The target was a DUF4468 domain-containing protein, or possibly one domain of it.

Target sequence: MKRLLTFTLLVFLSLFAFAQQKPEPFGLKLGISTKEETMNVIAKEGGRVVDSGYKVIKGDVVNPNVEGVVVRRLPVDNLVSATFWFFKGKLYKIEYLFPLSMEKEEFYMVYEQLKKKYGNPRRYVRPYLADGIAEWNFGDVRMSLIAPWVSRSMYLIYEHTPTAREVERSDQEVFDKETAKPKRGL

Starting nanobody, numbered sequentially along the chain: DVQLVESGGGSVQAGGSLRLSCAASGRTSDLNAMAWFRQAPGKEREFVVAIKRIGGSTSYADSVKGRFTISVDNAKDTVYLQMNSLKPEDTAVYYCAASQSFLLEAEDFAYWGLGTQVTVSS

Every structure and outcome here came from computational prediction, not from a laboratory measurement.

The first candidate, E107H in the binder's CDR3, was predicted to decrease affinity for the target. Neither it nor the starting design settled into a reliable pose, so no contact could explain the difference. The starting design remained the incumbent.

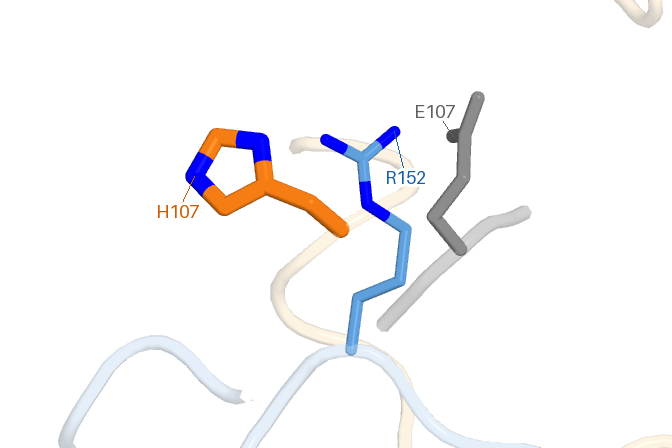
E107H near the target's Arg152, with the old side chain in gray, the new one in orange and target residues in blue. Throughout, dashed lines are the polar contacts of just the one model drawn; a bond that most other predictions lack is treated as absent in the text.

Once S101T was made, also in CDR3, binding was expected to fall relative to the incumbent. Threonine added a methyl group beside the hydroxyl, but the pose stayed too uncertain to interpret, and Ser101 was retained.

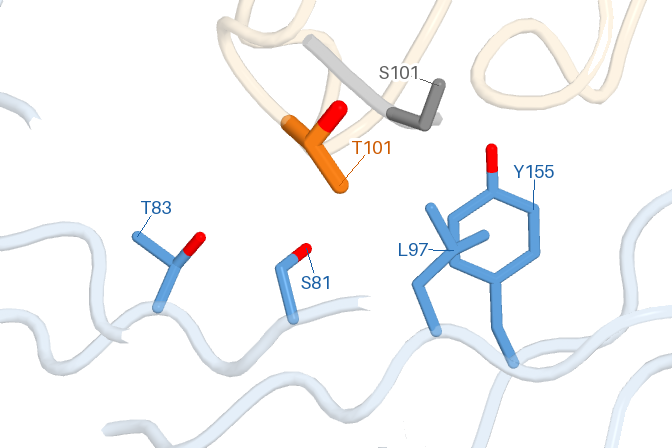
S101T with the target's Ser81, Thr83, Leu97 and Tyr155.

The bottom line on R53F, in CDR2, was improved predicted binding. A credible pose emerged, in which Phe53 lay against the target's Val56 and formed a main-chain hydrogen bond with it. A hydrophobic ring plausibly suited that valine better than charged arginine had. This candidate became the incumbent.

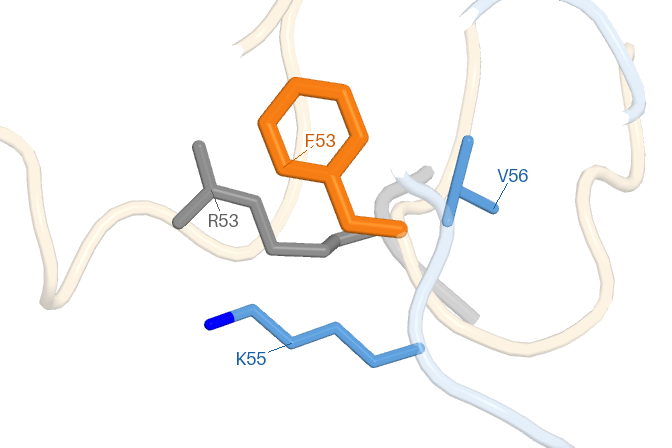
R53F with the target's Lys55 and Val56.

With I54L in place next door, modelled binding was stronger than the incumbent's. Ile54 had rested on the target's Ser52, Gly53, Gly68 and Trp85, and leucine reached Asp51 as well. Branching farther from the backbone may have fitted this glycine-rich patch better. The replacement was carried forward.

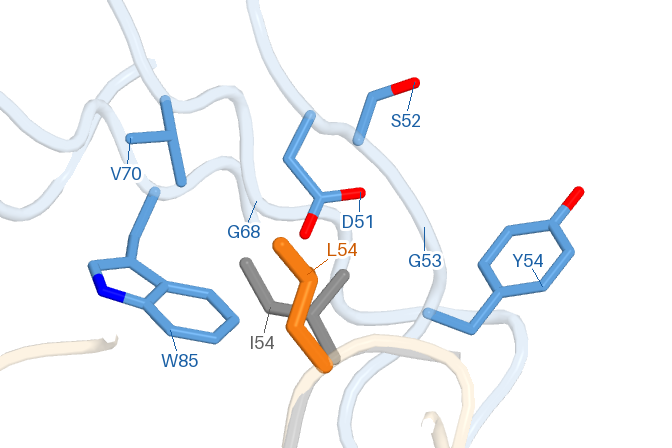
I54L with target residues including Asp51, Ser52, Gly53, Gly68 and Trp85.

N32R, in CDR1, read as a probable loss in predicted affinity. Asn32 had hydrogen-bonded to the target's Glu95. Arginine made that a salt bridge but brought positive charge close to the target's Lys93, and the binder's Arg27 traded its salt bridge to target Glu135 for one to Asp131. Repulsion and rearrangement may have outweighed the new attraction, and Asn32 stayed.

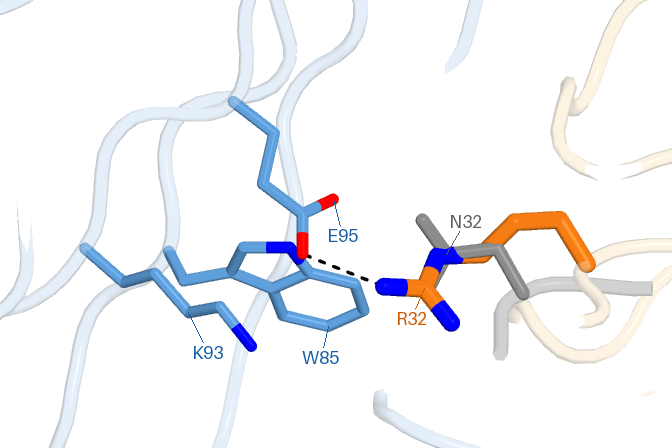
N32R with the target's Trp85, Lys93 and Glu95.

The thing to know about Q100M, in CDR3, was that it greatly strengthened the predicted interaction. Gln100 had leaned on the target's Tyr155, whereas methionine touched both Tyr155 and Ile146. A flexible, nonpolar side chain probably suited these hydrophobic neighbours better than an amide did. This candidate took over as the incumbent.

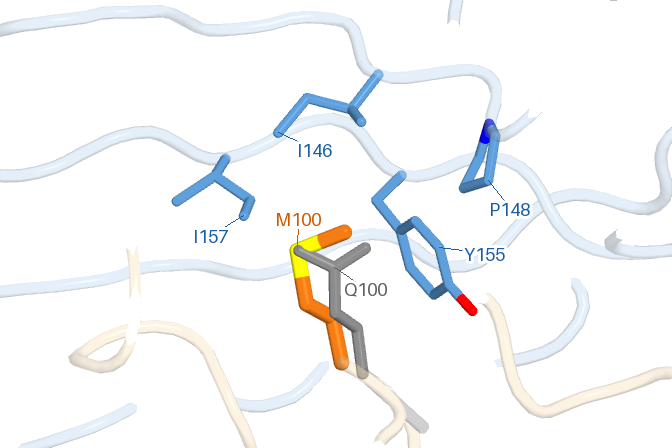
Q100M with the target's Ile146, Pro148, Tyr155 and Ile157.

Farther along CDR3, the F109M replacement increased computed affinity. Phe109 had only grazed the target's Val150, and methionine merely brushed Val150 and Ser151, while the binder's Arg27 lost its packing against target Ile146. These contacts did not explain the gain, but Met109 was carried forward.

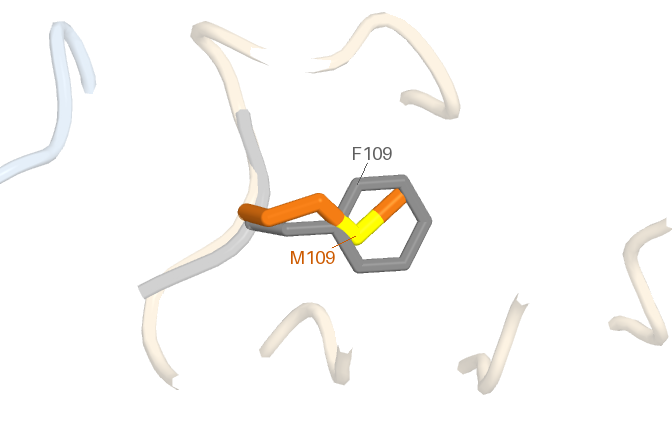
F109M, with no target residue close enough to draw.

Once S29W was introduced in CDR1, binding was expected to drop below the incumbent's. Both residues hydrogen-bonded to the target's Lys93 through the backbone, so the large ring added no contact. Elsewhere, the binder's Arg27 regained target Ile146, but its Asp1 lost a salt bridge to target Arg123 and approached the similarly charged Asp131. That shift may have been the cost, and serine was kept.

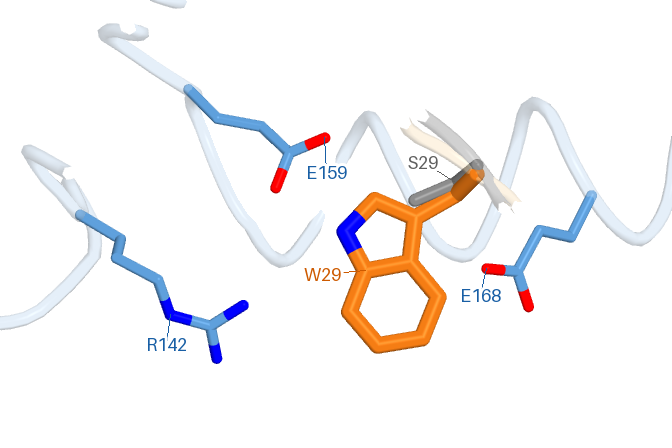
S29W with the target's Arg142, Glu159 and Glu168.

For E107Y, in CDR3, the bottom line was essentially unchanged predicted binding. Like glutamate, tyrosine made backbone hydrogen bonds to the target's Ser151 and Arg152 and lay against Arg152. The binder's Asp108 lost its salt bridge to that arginine, while Met109 gained a backbone hydrogen bond to target Ser151. The preserved backbone bonds may explain the tolerance. The incumbent stood.

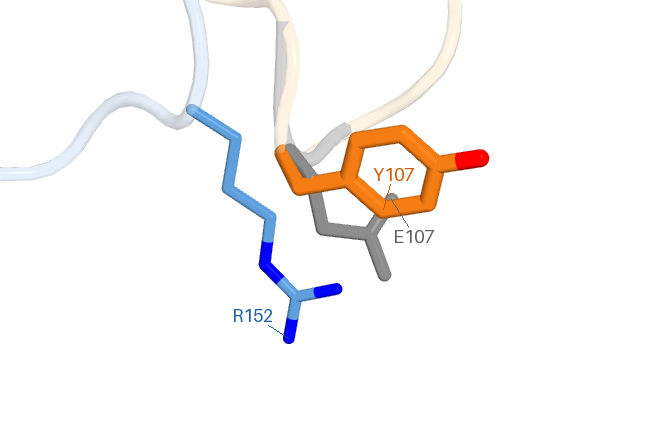
E107Y with the target's Arg152.

With L103I in CDR3, modelled binding was about the same as the incumbent's. Both isomers nestled against the target's Leu97, suggesting that this hydrophobic contact was indifferent to where the side chain branched. Leu103 remained.

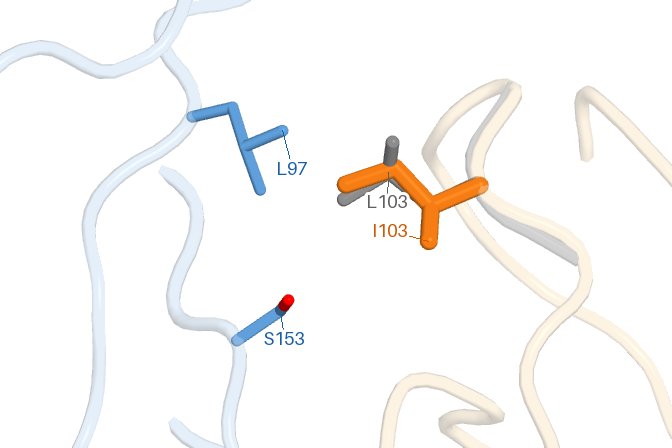
L103I with the target's Leu97 and Ser153.

S29T, back in CDR1, probably made no real difference to predicted affinity. Threonine kept the backbone bond to the target's Lys93 and added contact with Glu168. The binder's Asp1 again approached target Asp131, but this time held its salt bridge. A small side chain seemed easier to accommodate than tryptophan, though it did not displace the incumbent.

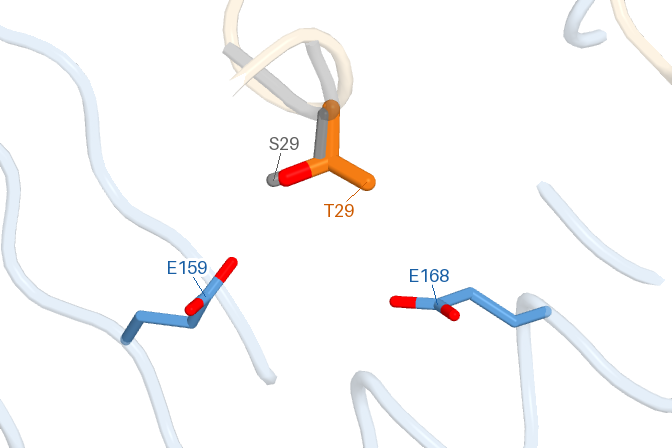
S29T with the target's Glu159 and Glu168.

The thing to know about L54F, in CDR2, was that it weakened the modelled interaction. Phenylalanine kept all of leucine's partners and also reached the target's Val70, so the extra contact alone did not account for the result. The rigid ring may have been too bulky for the site. Leu54 stayed.

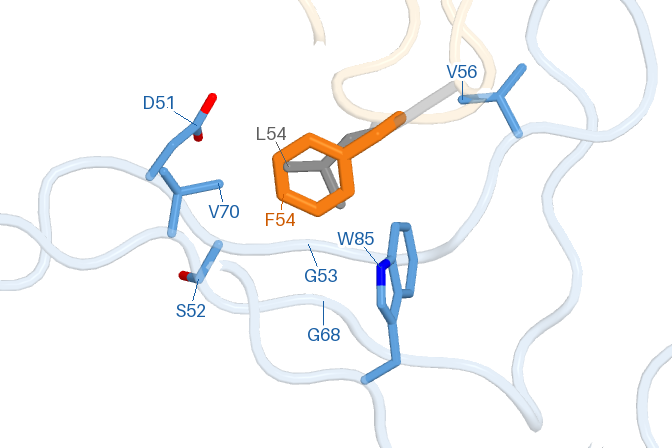
L54F with target residues including Gly53, Gly68, Val70 and Trp85.

At the next CDR2 position, G55I sharply decreased predicted affinity. Isoleucine preserved glycine's main-chain hydrogen bond with the target's Tyr54 and added packing on Gly53 and Val62. The binder's Asn74 also met target Phe175, while Asp108 lost its salt bridge to target Arg152. That bridge had been lost harmlessly with E107Y, so crowding or strain in the loop seemed a likelier cause. Gly55 was retained.

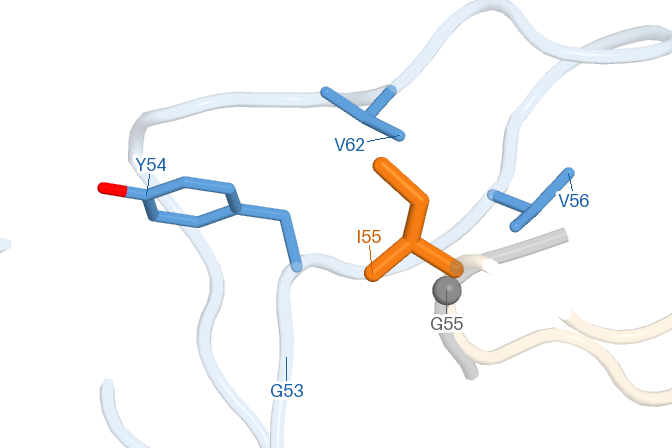
G55I with the target's Gly53, Tyr54, Val56 and Val62.

Once M109Y was made in CDR3, binding was expected to decrease relative to the incumbent. Tyrosine had no lasting contact with the target, although the binder's Arg27 regained target Ile146 and its Lys52 formed a salt bridge with target Asp51. The contacts left the loss unexplained, but both aromatic residues had now trailed methionine, which stayed.

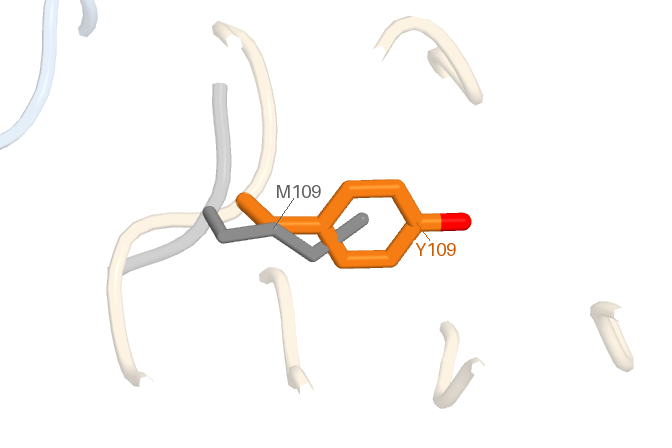
M109Y, with no target residue within drawing range.

The bottom line on D30W, in CDR1, was predicted binding left about level. Asp30 had formed a salt bridge with the target's Lys93 and touched Ile157, but sat near the acidic Glu95 and Glu159. Tryptophan gave up both attraction and repulsion and lay against target Ile146 and Ile157. The effects may have cancelled, and the incumbent held.

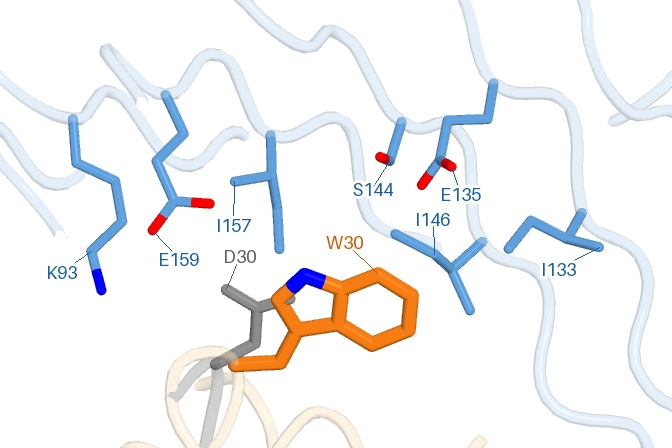
D30W with target residues including Lys93, Glu95's neighbour Glu159, Ile146 and Ile157.

With L54N in CDR2, computed binding was far weaker than the incumbent's. Asparagine hydrogen-bonded to the target's Asp51 and still touched Gly53, but lost Ser52, Gly68 and Trp85. Other contacts shifted too, with the binder's Ser101 leaving target Tyr155. One polar bond apparently could not replace leucine's broad packing, and the replacement was dropped.

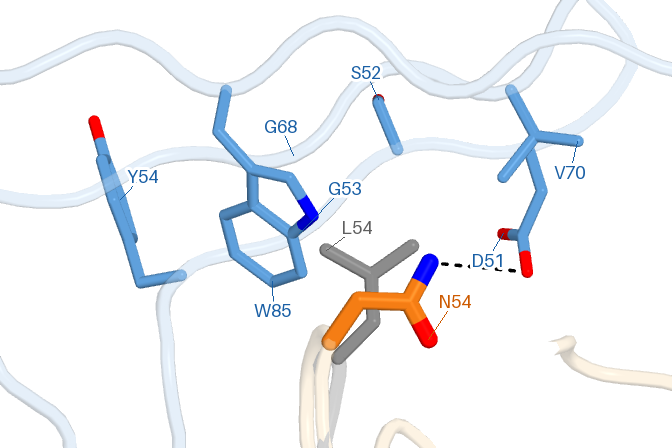
L54N with target residues including Asp51, Gly53, Gly68 and Trp85.

The best design overall was R53F/I54L/Q100M/F109M, which had a confidently modelled interface and was predicted to bind far better than the start.

Final sequence: DVQLVESGGGSVQAGGSLRLSCAASGRTSDLNAMAWFRQAPGKEREFVVAIKFLGGSTSYADSVKGRFTISVDNAKDTVYLQMNSLKPEDTAVYYCAASMSFLLEAEDMAYWGLGTQVTVSS

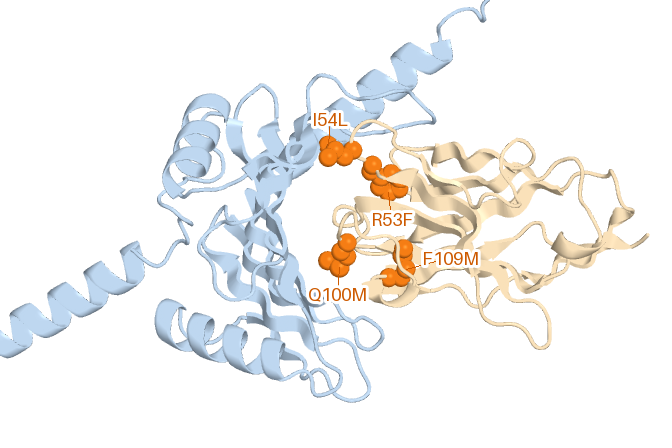
The final complex, with the target in pale blue, the binder in pale orange and the side chains changed by R53F/I54L/Q100M/F109M as orange spheres.

Against this target, the predictions favored well-fitted nonpolar side chains in two places. In CDR2, they preferred phenylalanine to arginine at binder position 53, leucine at 54 against the target's Gly53, Gly68 and Trp85, and glycine at 55, with the backbone bonded to target Tyr54 and Val56. In CDR3, they preferred methionine at 100 against target Ile146 and Tyr155, and accepted leucine or isoleucine at 103 against target Leu97. The binder's Phe102, never varied, covered target Val70, Thr83 and Trp85.

Polar contacts completed the modelled interface, with binder positions 107 and 108 holding the target's Ser151 and Arg152. The predictions favored neutral asparagine over arginine at binder position 32, near the target's oppositely charged Lys93 and Glu95, and a small residue at 29, while 30 accepted aspartate or tryptophan. They disfavored an aromatic ring at 29, 54 or 109, and most strongly asparagine at 54 or isoleucine at 55. Extra contacts alone were no assurance of better predicted binding.